Interviewer: The target is an archaeal CoA-binding domain-containing protein: MSPREILKKYDVIAFVGASKSPEKEAYTVPAYMKEHGYTIIPVNPTADQILGEKAYKSLTDLPPELAKKVDIVDVFRPSEELPQVAGQVIEMRKKYGRPYAFWAQLGLENEEAKRMLSENKIPYVMNACLRVVHKLL

The starting antibody Fv has a heavy chain (HC) and a light chain (LC), each numbered sequentially: VH: EVQLVQSGAEVKKPGSSVKVSCKASGGSFSLDAISWVRQAPGQGLEWMGGINLILGTANYAQKFQGRVTITADESTSTAYMELSSLRSEDTAVYYCARQLPGETYDIIWGQGTLVTVSS VL: NFMLTQPHSVSESPGKTVTISCTRSSGNIEGNAFYWYQQRPGSAPTTVIYRNSFRASGVPDRFSGSIDSSSNSASLTISGLKTEDEADYYCQSFDASLNIVVFGGGTKLTVL

Designer: All structures and binding effects here are computed predictions rather than laboratory measurements.

Interviewer: Characterise the binding outcome of LC N32S with LC A96E.

Designer: Predicted binding is impaired. The mutations shorten a polar side chain in CDR-L1 and add an acid to CDR-L3. Neither design can be placed reliably on the target, so contacts offer no explanation.

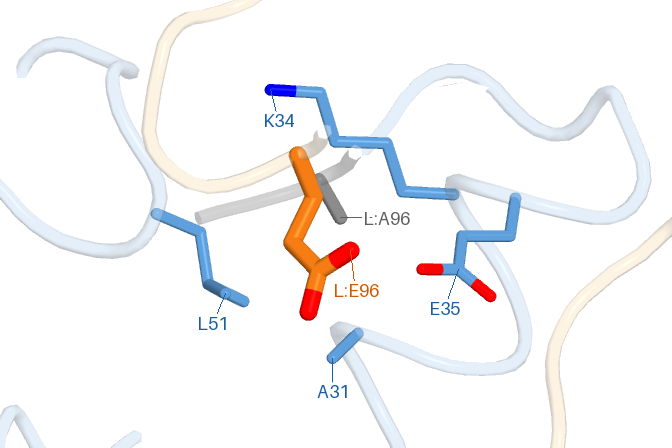
LC A96E near target A31, K34 and E35, with the old side chain gray, the new one orange and target residues blue. Only one of the repeated predictions is pictured each time, with dashes for its possible hydrogen bonds; the description keeps to bonds found in a majority of the models.

Interviewer: I'm tempted to drop LC A33P with LC A96E. Would I miss a better binder?

Designer: No, predicted binding declines, again without a dependable pose. Both variants share the glutamate, but I can't separate its effect from that of the rigid proline in CDR-L1.

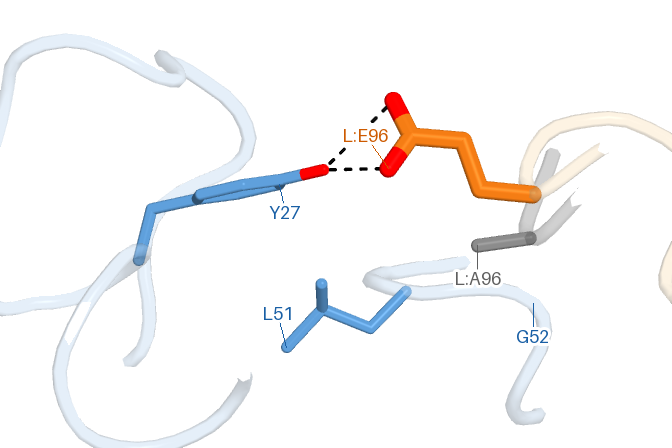
LC A96E near target Y27, L51 and G52, with the old binder overlaid on the new pose.

Interviewer: Would LC R51Y help or hurt the interaction?

Designer: It is predicted to hurt. CDR-L2 trades a positive charge for an aromatic ring, but the placement is too uncertain to say why that matters.

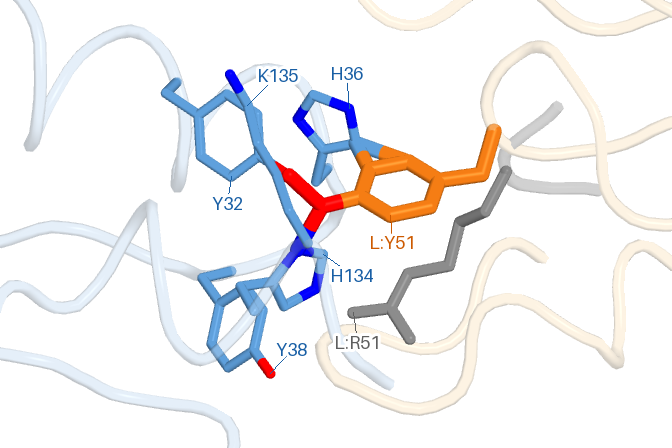
LC R51Y near target Y32, H36 and Y38.

Interviewer: Consider HC L55F. Does it raise, lower or preserve binding?

Designer: It lowers computed binding. Phenylalanine adds bulk to CDR-H2, with no trustworthy contacts to interpret. The starting design stays.

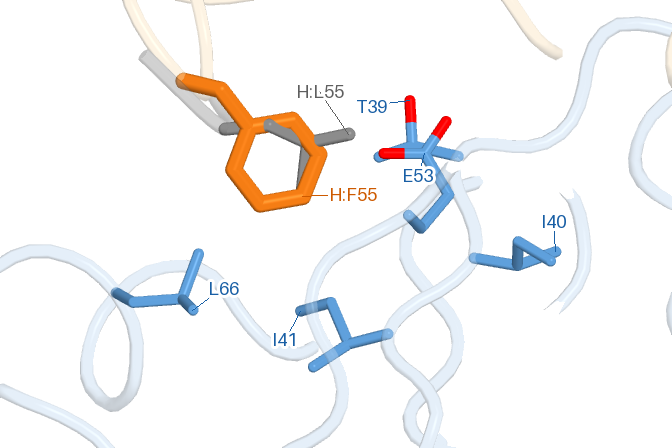
HC L55F near target T39, I40 and I41.

Interviewer: Does HC Y105R bind less well than the best design so far?

Designer: No, it is predicted to bind far better, and the complex now has a well-defined pose. This CDR-H3 arginine forms a salt bridge with target D11 and hydrogen bonds to the backbone of target L7 and Y10. It also rests against target G37 and Y38, hydrogen bonding to the latter. Its positive charge and multiple donors probably suit this cluster of oxygens as tyrosine cannot. It carries forward.

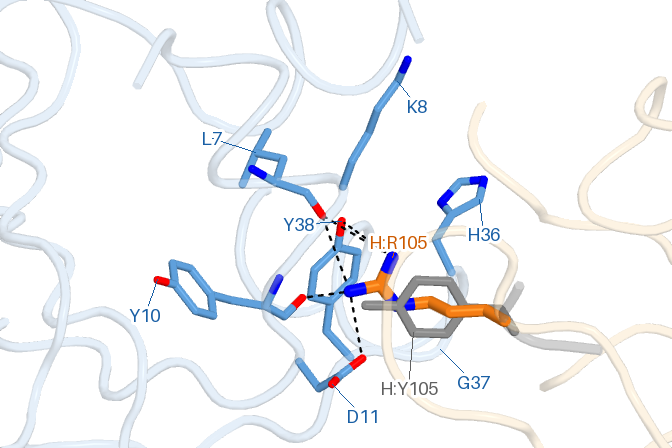
HC Y105R among target L7, Y10, D11, G37 and Y38.

Interviewer: How would you characterise HC N52E with HC R105L?

Designer: Modelled binding is greatly impaired, and the pose becomes uncertain again. Leucine cannot supply the arginine's salt bridge or side-chain hydrogen bonds. In CDR-H2, glutamate replaces an asparagine that hydrogen bonds to target T39, so either mutation could contribute.

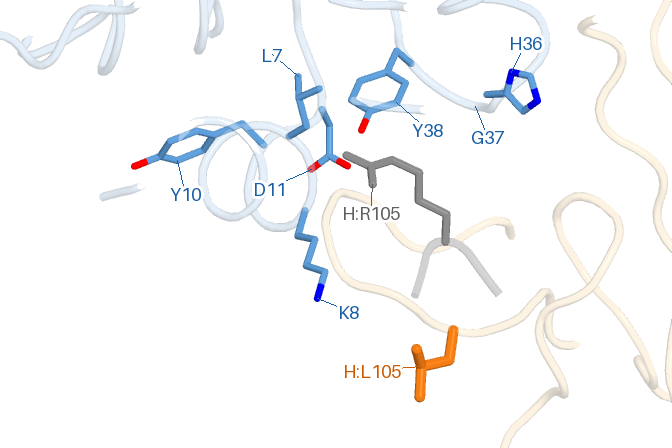
HC R105L near target L7, Y10 and D11, with the variant overlaid on the earlier design's pose.

Interviewer: If I drop LC F94R with LC N99A, do I miss a better binder?

Designer: No, expected binding declines. In CDR-L3, the phenylalanine lies against target K34 and E35, whereas arginine only grazes that stretch. Alanine gives up the asparagine's hydrogen bonds to target K34 and the G52 backbone. The HC L53 backbone also loses its bond to target K69. Lost packing and lost bonds may both matter.

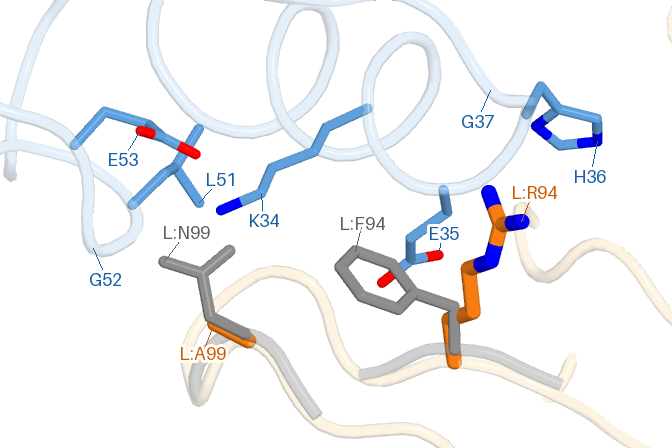
LC F94R and N99A near target K34, E35 and G52.

Interviewer: Would HC L31R with LC F54M help or hurt?

Designer: It helps in the predictions, so both carry forward. The CDR-H1 leucine has no lasting contact, while arginine makes a salt bridge with target D71 and bonds to the K69 backbone, despite the like charge of target R98 nearby. In CDR-L2, methionine loses the phenylalanine's packing against target L137. HC R105 gains a bond to the target K8 backbone but loses its bond to Y38, and HC L53 and Q99 each shed a contact. The new salt bridge plausibly helps, though neither mutation is isolated.

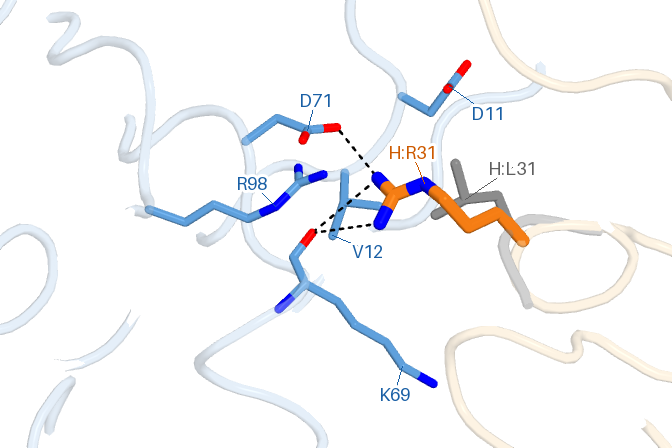
HC L31R near target K69, D71 and R98.

Interviewer: Consider LC N32Y with LC A33H. Is binding raised, lowered or preserved?

Designer: Predicted binding is sharply lowered. In CDR-L1, tyrosine replaces a hydrogen bond to target E35 with packing, while histidine keeps alanine's contact with target H36 and adds a hydrogen bond. Meanwhile, HC Q99 loses its bond to the target backbone at G37, and HC R105 those at L7 and K8. The larger rings may shift CDR-H3's seating.

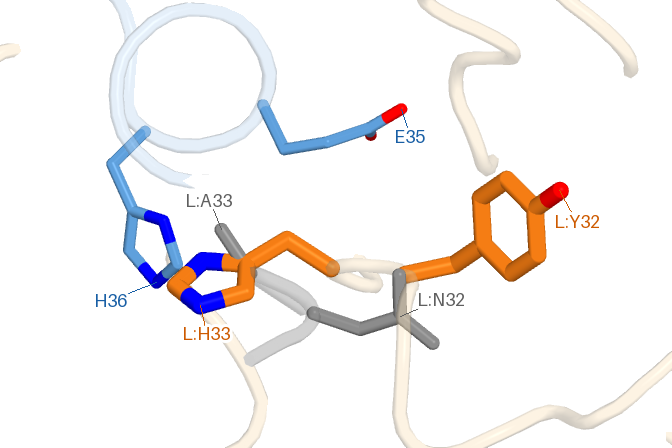
LC N32Y and A33H beside target E35 and H36.

Interviewer: Does HC G102P with LC N99L bind less well than the best design so far?

Designer: Yes, far less well, as modelled. The CDR-H3 glycine's backbone hydrogen bonds to target D11, but proline, lacking an amide hydrogen, merely rests there. Leucine likewise swaps the CDR-L3 bonds to target K34 and G52 for packing against G52. Both replace polar contacts with nonpolar ones, which likely suits these sites poorly.

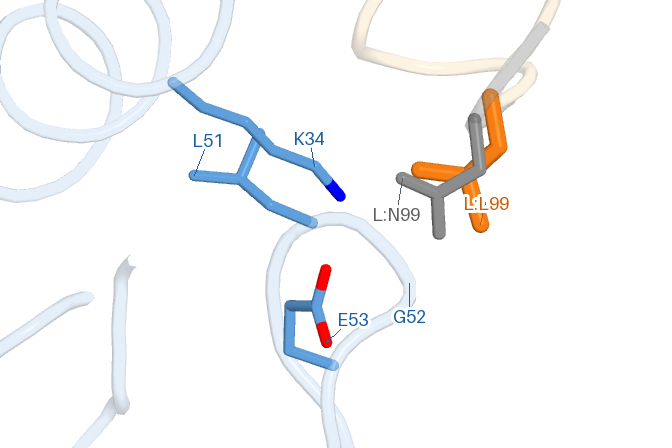
LC N99L near target K34, G52 and E53.

Interviewer: Characterise the outcome of HC R31K with LC R51G.

Designer: Predicted binding is essentially unchanged, and neither is kept. Lysine pairs with target D11 instead of D71 and lacks the bond to the K69 backbone. In CDR-L2, glycine gives up arginine's packing and hydrogen bond at target H36. Gains elsewhere, including HC R105 bonding to target Y38 again, may compensate.

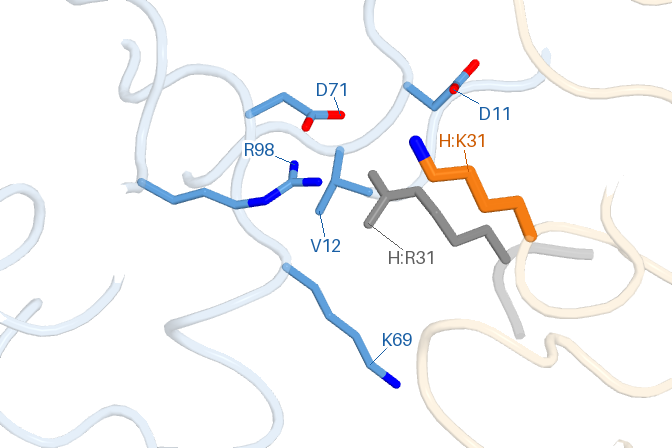
HC R31K near target D11, D71 and R98.

Interviewer: Suppose I leave out HC L53F with HC R105G. Am I missing a better binder?

Designer: No, computed binding falls steeply. At HC 53, in CDR-H2, either side chain only brushes target K69. Glycine removes the arginine's whole network with target L7, K8, Y10, D11 and Y38. That seems the likelier cause, although the mutations come together.

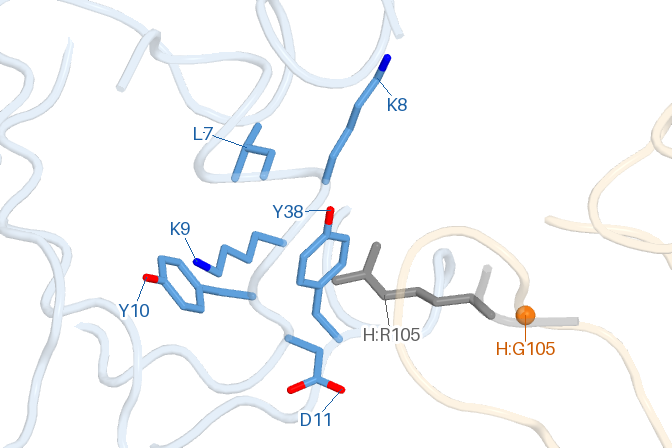
HC R105G near target L7, K8, Y10, D11 and Y38.

Interviewer: Would HC G56R with LC G31E help or hurt?

Designer: It is expected to help, and both are kept. The CDR-L1 glycine hardly reaches the target, whereas glutamate lies against target Y32 and forms salt bridges with R131 and K135. HC 56, in CDR-H2, has no persistent contact before or after, though nearby HC L53 bonds to target K69 again and HC L55 gains packing against target I41. Charge pairing is an appealing explanation, but I can't divide the credit.

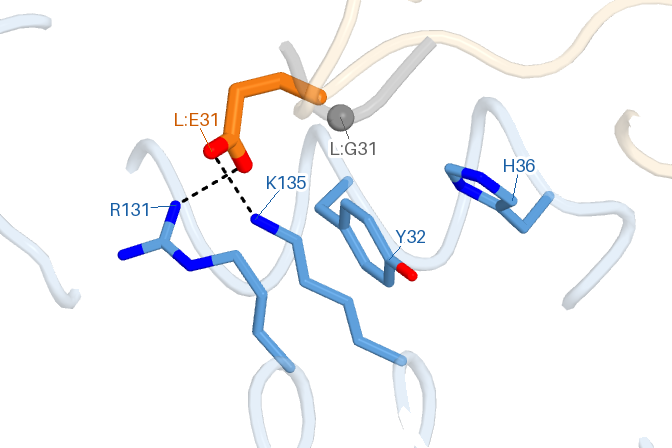
LC G31E near target Y32, R131 and K135.

Interviewer: Take HC P101R. Does it raise, lower or preserve binding?

Designer: It preserves predicted binding, so proline stays. That CDR-H3 proline skims target D11, while arginine packs there and hydrogen bonds to target T39 and the G37 backbone. However, HC Q99 loses its own bond to that backbone, and HC L55 and LC A96 lose contacts too. The gains and losses appear to cancel.

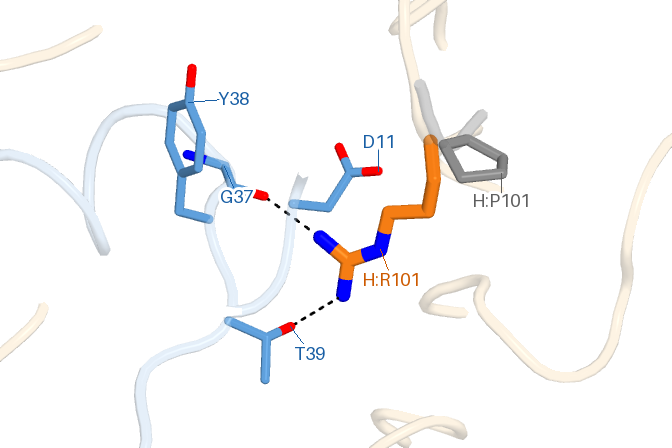
HC P101R near target D11, G37 and T39.

Interviewer: Does LC N32S with LC M54F bind less well than the best design so far?

Designer: No, about as well by prediction, and neither is adopted. Serine loses the hydrogen bond to target E35, and the restored phenylalanine makes only glancing contact with target L137. That hydrogen bond may therefore be dispensable here.

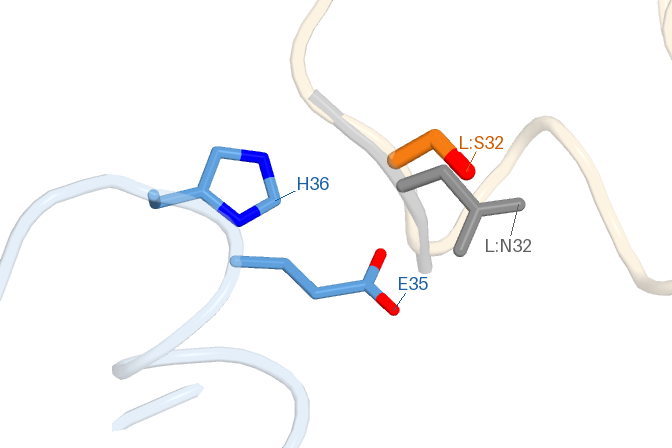
LC N32S beside target E35 and H36.

Interviewer: Which design is best overall?

Designer: The one carrying HC L31R, G56R and Y105R with LC G31E and F54M. It has a confidently modelled interface and is predicted to bind far better than the start: VH: EVQLVQSGAEVKKPGSSVKVSCKASGGSFSRDAISWVRQAPGQGLEWMGGINLILRTANYAQKFQGRVTITADESTSTAYMELSSLRSEDTAVYYCARQLPGETRDIIWGQGTLVTVSS VL: NFMLTQPHSVSESPGKTVTISCTRSSGNIEENAFYWYQQRPGSAPTTVIYRNSMRASGVPDRFSGSIDSSSNSASLTISGLKTEDEADYYCQSFDASLNIVVFGGGTKLTVL

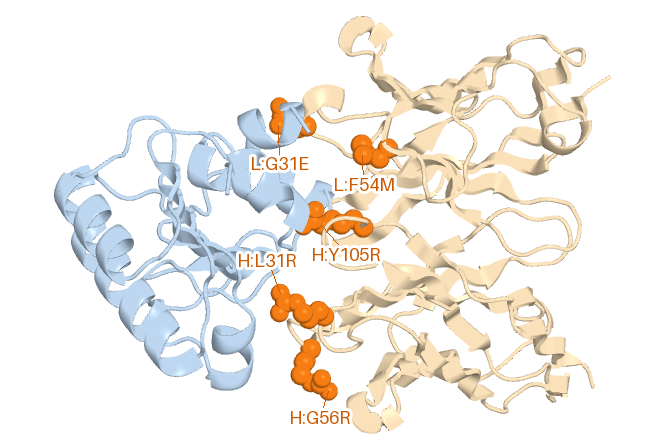
The whole final complex, with the target pale blue, the binder pale orange and side chains that differ from the start as orange spheres.

Interviewer: What does this target want from a binder?

Designer: Above all, the predictions favor arginine at HC 105, pairing with target D11 and donating hydrogen bonds to the neighbouring backbone. Less certainly, since the evidence comes from paired mutations, they favor a positive side chain at HC 31 near target D71 and D11, and an acid at LC 31 facing target R131 and K135.

They also favor keeping glycine at HC 102, phenylalanine at LC 94 against target K34 and E35, and hydrogen-bonding asparagines at HC 52 and LC 99. They argue against placing bulky rings at both LC 32 and 33, and against replacing the polar anchors in CDR-H3 and CDR-L3 with residues that can only pack.